The target is an HTH crp-type domain-containing protein from an unclassified Synechococcus, and the sequence studied may be just one domain of it. The site consists mainly of beta strands and their adjoining loops, which a 64-residue minibinder meets with two strands and a helix.

Target sequence: MSIQVIDGFIRLSAHHGDQIPETTLALMSPMEGGGFLHPKTCNLQLEALSETTLTIQYGQELISQQDDFLTEWLMALHVVRHPVKAEERLFNLLKLLVYRLGRRTREGCTLSFLLSHSRLAEIIGTTRSTVSRSMGKLRENGFISIEESKGLLTIKD

Starting binder: SKKDENRIFEAEITMKKRTKFPLEDLLKLAEKFKKAIEENGIKSLEVEFEKKDGAVVIEITPKQ

Co-folded model of the target and the binder:
């Protein structure tokens, strides 16, 4: 199968059952998507992070000769989770998101959606309170800026 | 010519912010409406259904 976002942002997650929390596998945008093999070990769920229009193609196997889109995301998230320090994992995640899903502006690279601190904590394997403190330090030290009324996150580089 | 049974179908889907939807349920709906398109000869089919957390609108169009 193949998924292409036309406009907006989608979070792809694994659903493991009623008592196991969902696990983020990938995020998709007009710049990120494509064909993948549906994992045999879980069910998948889509979450619209903004109002989103997407296309799903089906009826034959759509496999790129490139690496599987889902595999690339899983590998990238694995690398992000490697550092021992949660603040380092958080900043690495924000850089990944902005690099793959953001756009260049005059101020830097800007992400057009915000993930909750709870969701960021799920992705990097820490607590919401740890994410909240780390976000505050990154913002105070000038590594990121957030315009909450517009849902924008910018990494200055 | 009647051997074009392996058509590729494209579902265009609009989801409101914060809508969560199981991918398997979307695929089941798309398959159901694929049959309706094939049986009735229509160019596209649009359906809206609601979940607890939002609405999903599906438009199904055959590629060929």
């Amino acid at each position: 199968m193949s998924i292409q976002v036309i406009d907006g942002f989608i979070r792809l997650s694994a659903h493991h059952g009623d008592q196991i929390p969902e696990t983020t596998l990938a995020l998709m945008s007009p710049m990120e998507g494509g064909g993948f093999l549906h994992p045999k070990t879980c069910n998948l769920q889509l979450e619209a992070l903004s109002e989103t229009t997407l296309t799903i193609q089906y009826g034959q196997e759509l496999i790129s000769q490139q690496d599987d889109f889902l595999t690339e995301w899983l590998m990238a998230l694995h690398v992000v989770r490697h550092p021992v320090k949660a603040e380092e994992r958080l900043f690495n995640l924000l850089k990944l998101l902005v690099y793959r899903l953001g756009r260049r502006t005059r101020e830097g690279c800007t992400l057009s959606f915000l993930l909750s601190h709870s969701r960021l904590a799920e992705i990097i394997g820490t607590t919401r309170s740890t994410v909240s403190r780390s976000m505050g330090k990154l913002r105070e030290n000038g590594f990121i800026s957030i315009e909450e009324s517009k849902g924008l996150l910018t990494i200055k580089d | 010519s009647k051997k074009d049974e392996n058509r590729i179908f494209e579902a265009e889907i609009t989801m409101k912010k914060r809508t969560k939807f199981p991918l398997e349920d979307l695929l089941k709906l798309a398959e159901k409406f694929k049959k309706a398109i094939e049986e009735n000869g229509i160019k596209s089919l649009e359906v809206e259904f609601e979940k607890k957390d939002g609405a999903v609108v599906i438009e199904i169009t055959p590629k060929q």

Nothing here is measured in a laboratory: the structures are computed, and so is the verdict on each effect. Each mutant is made from, and compared with, the template, the best design so far. Residues belong to the binder unless marked as the target's.

## Mutant 1: I13N, P22I and E24S

Ile13, in the first strand, pairs through its backbone with target Leu54 and rests against target Leu54 and Ile56. Pro22 grazes target Leu44 and Gln45, while Glu24, in the helix, hydrogen-bonds to target His38 and the backbone of target Leu44. The three changes bring a large predicted loss. No reliable complex emerges; placing polar asparagine against a hydrophobic patch is one plausible cause.

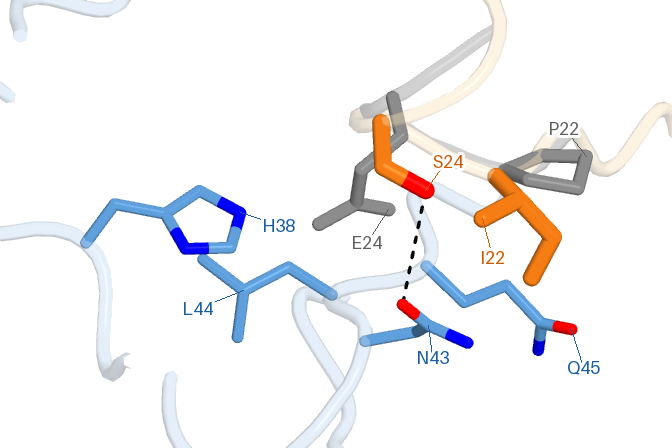
E24S and P22I near target His38, Asn43, Leu44 and Gln45, with old side chains gray, new ones orange and target residues blue. Each close-up shows one of several predicted models, with close polar atoms joined by dashes; a bond that most other predictions lack is treated as absent in the text.

## Mutant 2: F9P and K63H

Phe9 lies against target Tyr58 and shares a backbone hydrogen bond with it; Lys63, in a loop, only brushes target Gln57. This pair is predicted to be damaging, and the binder's placement becomes uncertain. Proline lacks an amide hydrogen and restricts the backbone, so it may disturb strand pairing.

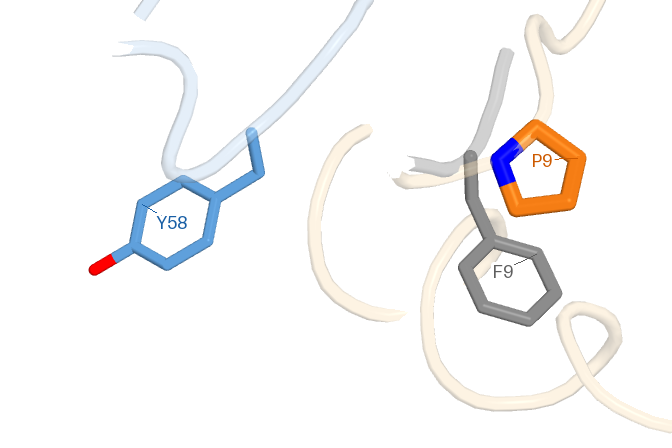
F9P beside target Tyr58.

## Mutant 3: T19I and L26V

Thr19, in the second strand, makes a backbone hydrogen bond with target Ala48, and Leu26 of the helix lightly touches target Leu46. The result is a predicted loss. Ile19 keeps the bond and Val26 now skims target Ile56, so the contacts offer no clear explanation.

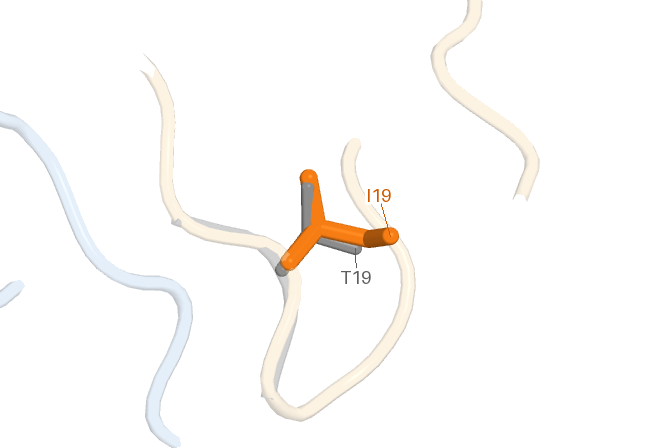
T19I, with no target residue near enough to draw.

## Mutant 4: F9V and I13V

Both changes shorten first-strand side chains: Phe9 contacts target Tyr58, and Ile13 contacts target Leu54 and Ile56. Together they are predicted to be damaging. Backbone pairing survives, but Val9 no longer lies against the tyrosine and Val13 reaches only the leucine. Thinner hydrophobic coverage at either position could be responsible.

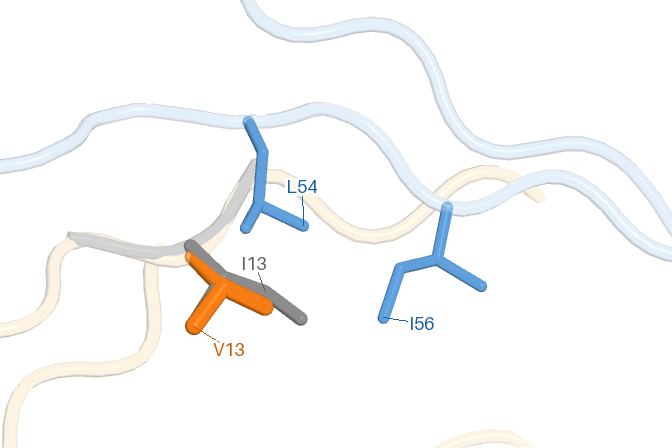
I13V beside target Leu54 and Ile56.

## Mutant 5: K17Y and K34W

Lys17, in the loop between the strands, leans on target Ser50, whereas Lys34 in the helix has no lasting target contact. A predicted loss follows. Tyr17 leaves the serine and hardly reaches target Ala48, and Trp34 finds no partner. The aromatic rings apparently add bulk without useful interface.

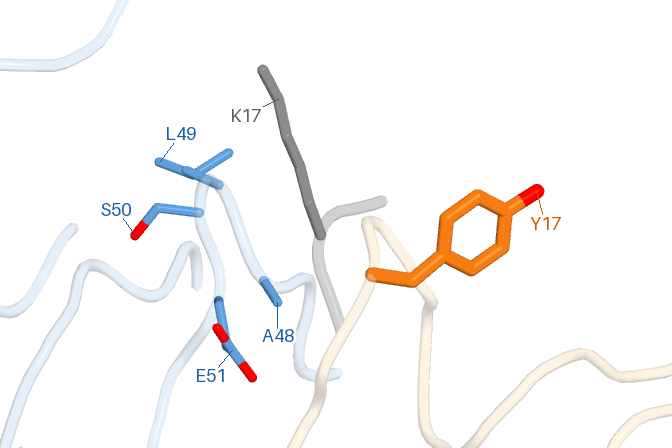
K17Y near target Ala48, Leu49, Ser50 and Glu51.

## Mutant 6: I13V and K63V

Ile13 sits against target Leu54 and Ile56, and Lys63 makes only glancing contact with target Gln57. The combination is predicted to be advantageous and becomes the template. Val13 keeps its backbone bond and side-chain contact with target Leu54, while Val63 has no stable target contact. Met15 gains contact with target Glu47 and Leu27 with target Tyr58, although Glu24 loses its original hydrogen bonds. Since mutant 4 also carries I13V, the differing outcomes point to a cost of F9V, a benefit of K63V, or both.

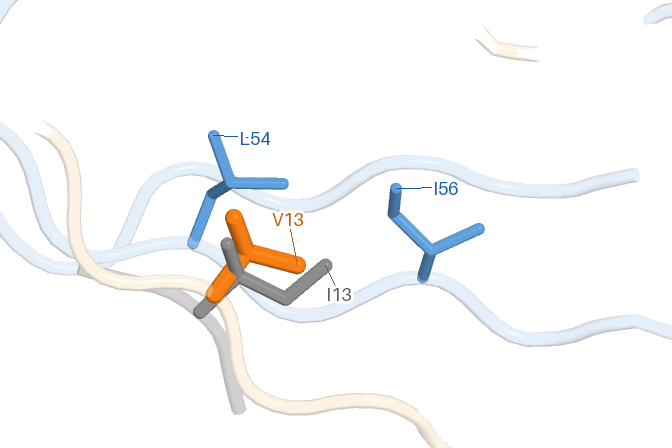
I13V with target Leu54 and Ile56.

## Mutant 7: T14K and E24R

Thr14 just grazes target Thr52 and Thr53, and Glu24 now lies against target Asn43 and hydrogen-bonds to it. The predicted loss is large. Lys14 remains marginal, while Arg24 trades the asparagine for the backbone of target Pro39. That shift may matter, but lysine is also a poorer strand former than threonine.

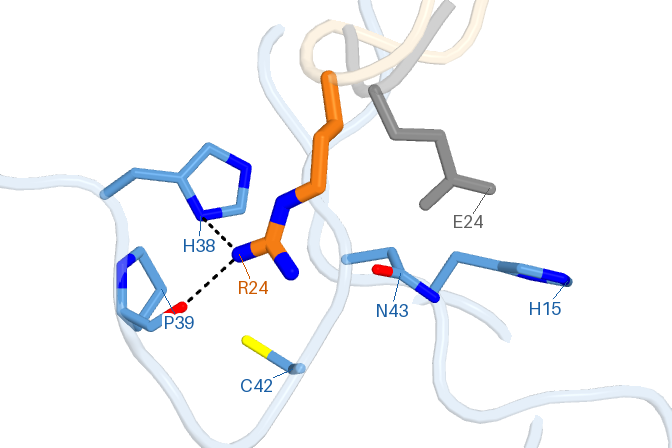
E24R among target His15, His38, Pro39, Cys42 and Asn43.

## Mutant 8: E24R and A30F

Glu24 hydrogen-bonds to target Asn43; Ala30, further along the helix, has no persistent target contact in this template. The mutant gives a predicted gain, and both changes are carried forward. Arg24 keeps a hydrogen bond to the asparagine, and Phe30 settles against target Tyr58, which Phe9's side chain now leaves. Leu23 also reaches target His38, and Leu27 target Met1. The new ring probably fills space that alanine cannot. Set beside mutant 7, this shows that the outcome with Arg24 depends on the accompanying change.

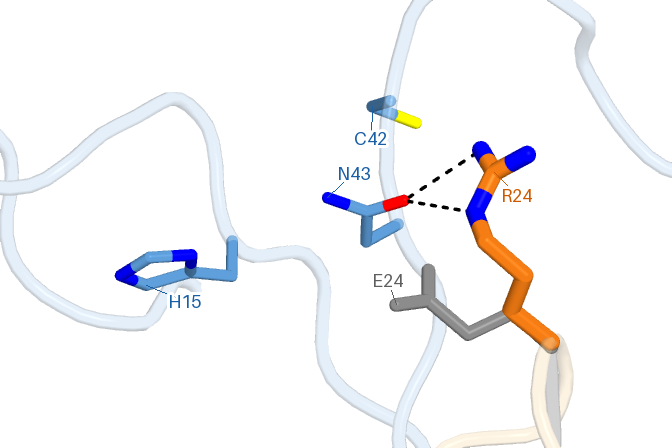
E24R near target His15, Cys42 and Asn43.

## Mutant 9: F21L, P22D and L27I

Phe21 pairs through its backbone with target Leu46, Pro22 skims target Leu44 and Gln45, and Leu27 contacts target Met1, His38 and Tyr58. These changes are predicted to be advantageous, and all three enter the template. Leu21 and Ile27 preserve their predecessors' contacts, while Asp22 adds a hydrogen bond to target Asn43. Met15 moves from target Leu46 to target Leu54, and Lys20 loses its salt bridge with target Glu22. The new hydrogen bond is a plausible contributor, though its effect is not isolated.

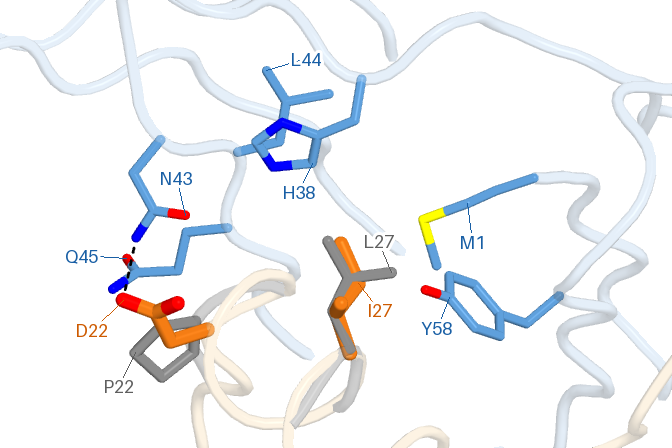
L27I and P22D with target Met1, His38, Asn43, Leu44, Gln45 and Tyr58.

## Mutant 10: R18G and K20R

In the second strand, Arg18 makes a backbone hydrogen bond with target Ala48, and Lys20 lies along target Gln45 and Glu47. The outcome is a predicted loss. Gly18 keeps the bond, and Arg20 forms a salt bridge with target Glu22 and a hydrogen bond to target Gln45, but also approaches the positive target Arg11 and Arg119. Lys16 loses its salt bridge with target Glu51. Charge repulsion, or a strand loosened by glycine, may outweigh the added bonds.

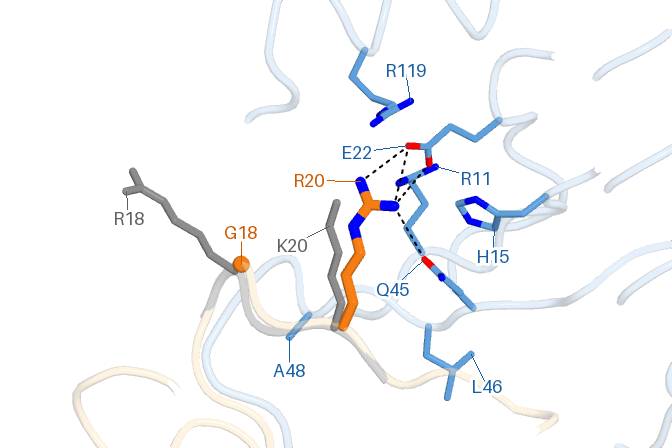
K20R and R18G amid target residues including Arg11, Glu22, Gln45, Ala48 and Arg119.

## Mutant 11: K16Y and L21V

Lys16, in the loop, forms a salt bridge with target Glu51, and Leu21 pairs with the backbone of target Leu46. The pair is predicted to be strongly damaging. Tyr16 still touches the glutamate but cannot complement its charge, and Val21 retains the backbone bond. The missing salt bridge is a likely factor, although the shorter valine may also support the fold less well.

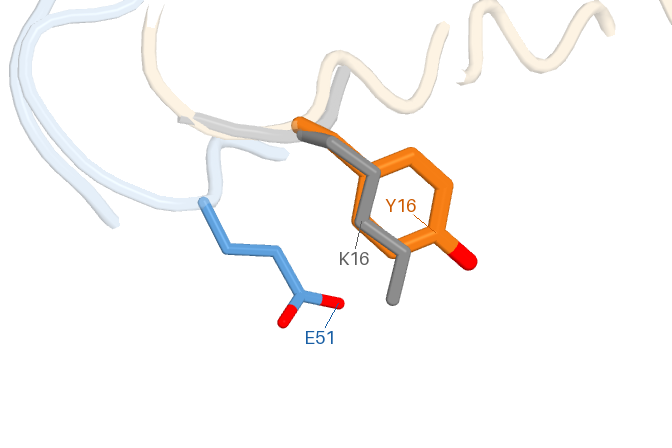
K16Y beside target Glu51.

## Mutant 12: M15Q and R24G

Met15 rests on target Ala48 and Leu54 and pairs with the backbone of target Thr52. Arg24 lies against target Asn43 and hydrogen-bonds to the backbone of target Cys42. Replacing both yields a large predicted loss. Gln15 holds no steady contact, and Gly24 offers only a backbone hydrogen bond to target Asn43. Polar glutamine probably suits the hydrophobic patch poorly, and glycine may weaken the helix.

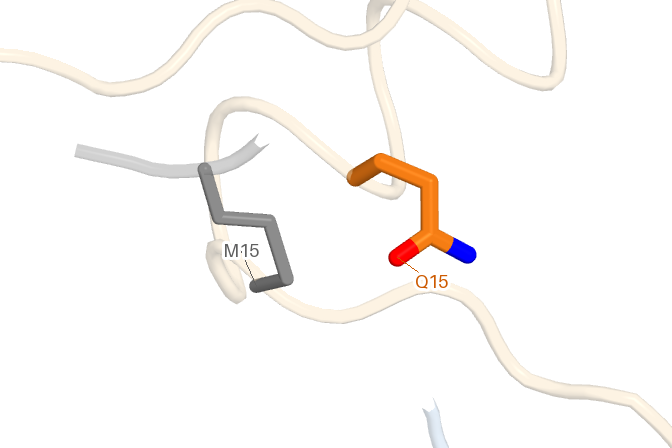
M15Q, with the old binder laid onto the new pose and no target residue near enough to draw.

## Mutant 13: K17M and F30D

Lys17 touches target Ser50, and Phe30 sits against target Ile56 and Tyr58. This mutant is predicted to be severely damaging. No trustworthy arrangement of the complex is found. Putting a charged aspartate against nonpolar surface seems the likelier cause, though K17M is not tested separately.

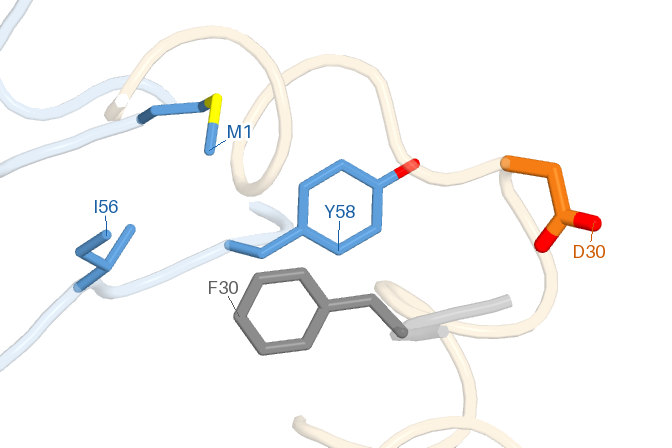
F30D near target Met1, Ile56 and Tyr58, with the mutant laid onto the earlier design's pose.

## Mutant 14: F9L and L21K

In this template Phe9 and Leu21 engage the target through backbone hydrogen bonds, to target Tyr58 and Leu46 respectively. The changes produce a predicted loss. Both bonds remain, but Met15 slips from target Leu54 to target Leu46 and Lys16 stops lying against target Glu51. The effect may be indirect, through the way these side chains position the strands.

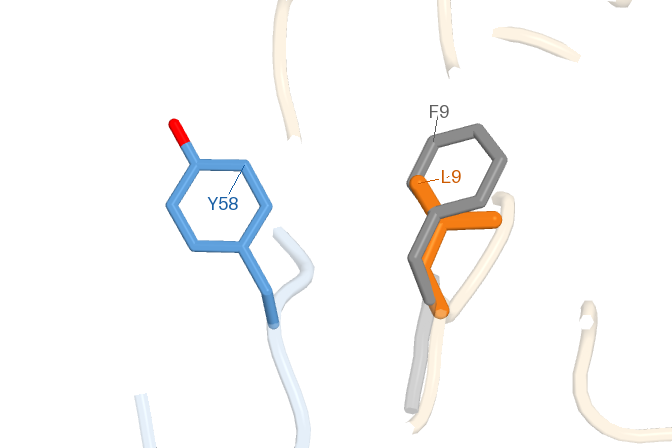
F9L beside target Tyr58.

## Mutant 15: A11P and L21F

Ala11 pairs through its backbone with target Ile56, as Leu21 does with target Leu46. A large predicted loss results. Both positions keep a backbone bond, but Phe9 loses its bond with target Tyr58 and Met15 leaves target Leu54. Because Phe21 is present in the earlier templates, a proline distorting the first strand is the stronger suspect.

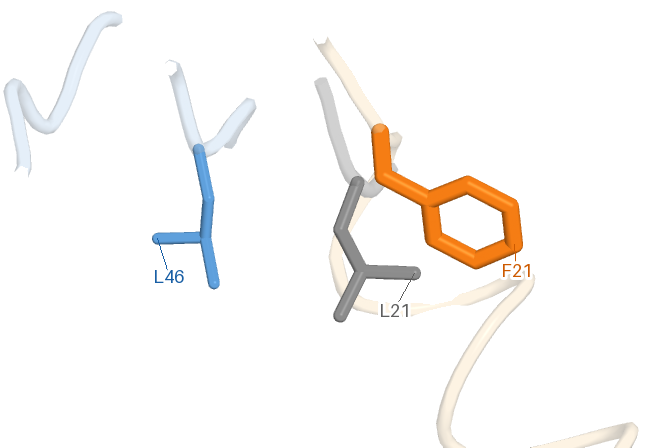
L21F beside target Leu46.

## Mutant 16: F9V, M15V and T19V

Phe9, Met15 and Thr19 pair with the backbones of target Tyr58, Thr52 and Ala48 respectively, and the methionine side chain covers target Ala48 and Leu54. The three valines are predicted to be highly damaging. All of this backbone pairing persists, but Val15 reaches only the alanine. Its short side chain may leave the patch underfilled, though the other changes could share the cost.

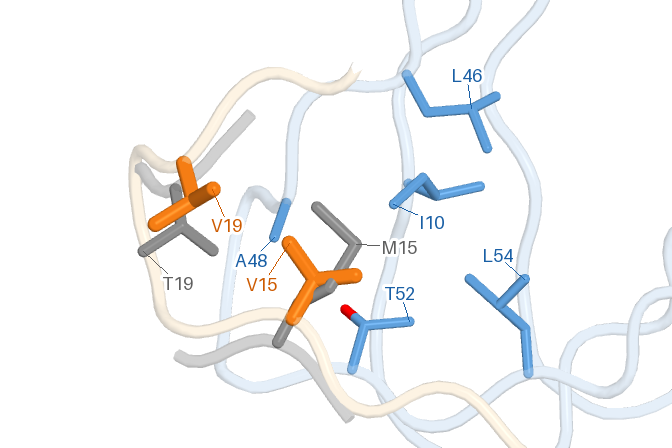
M15V and T19V with target Ile10, Leu46, Ala48, Thr52 and Leu54.

## Mutant 17: F9V, E10N and M15Q

Phe9 pairs with target Tyr58, Glu10 lies along target Thr55 and hydrogen-bonds to target Gln57, and Met15 contacts target Ala48, Thr52 and Leu54. Here the predicted loss is large. The binder shifts, none of the new residues keeps a stable contact, and Ala11 and Val13 lose their backbone bonds too. Weakening both ends of the first strand probably releases it from the target.

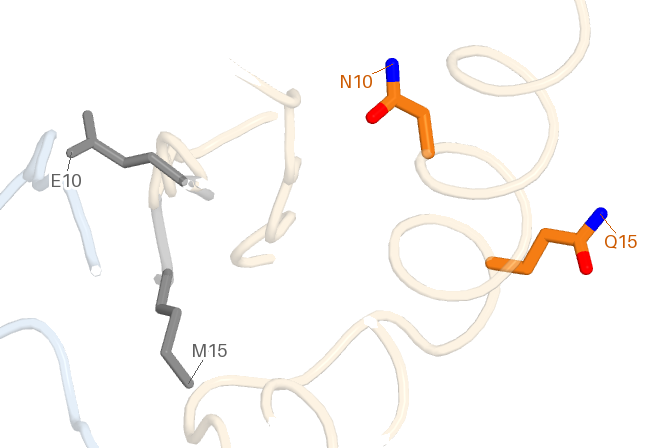
M15Q and E10N, with the old binder laid onto the new pose and no target residue near enough to draw.

## The final design

Mutant 9 is the best overall, combining I13V, F21L, P22D, E24R, L27I, A30F and K63V. It represents a large predicted gain over the start, and its interface is modelled with confidence.

Final binder: SKKDENRIFEAEVTMKKRTKLDLRDLIKLFEKFKKAIEENGIKSLEVEFEKKDGAVVIEITPVQ

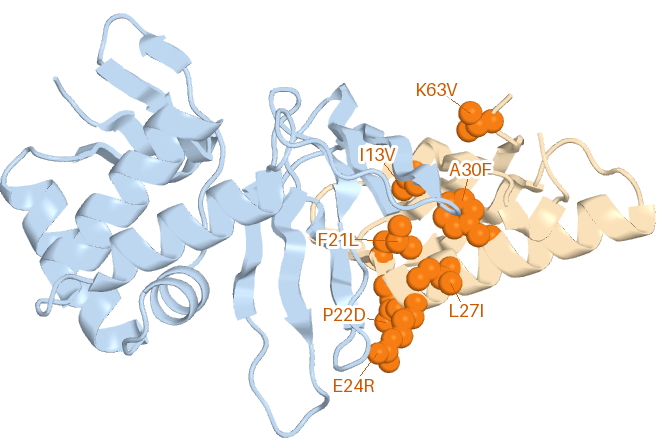
The final complex, with the target pale blue, the binder pale orange and side chains that differ from the start as orange spheres.

## What the target wants from a binder

The predictions favor backbone pairing along two target strands. Binder positions 9, 11, 13 and 15 pair with target Tyr58, Ile56, Leu54 and Thr52, while positions 18, 19, 21 and 23 follow target Ala48, Leu46 and Leu44.

Hydrophobic side chains complete the modelled interface: valine at 13 against target Leu54, a long methionine at 15 across target Ala48 and Leu54, and Leu23 against target Phe36, Leu44 and Leu46. Further along the helix, Leu26, Ile27 and an aromatic ring at 30 together cover target Met1, Ile56 and Tyr58. Phe9 and Leu21 also appear worth keeping. Around this core, the favored design offers polar partners: Glu10 for target Gln57, positive Lys16 for target Glu51, Asp22 for target Asn43, Arg24 for the backbone of target Cys42, and Glu31 for target Tyr58.

The predictions disfavor proline in the first strand, polar or charged residues at 13, 15 and 30, a short side chain at 15, tyrosine in place of the loop lysines, and possibly arginine at 20, near target Arg11 and Arg119. Every mutant combines several changes, so these preferences remain inferences about individual positions.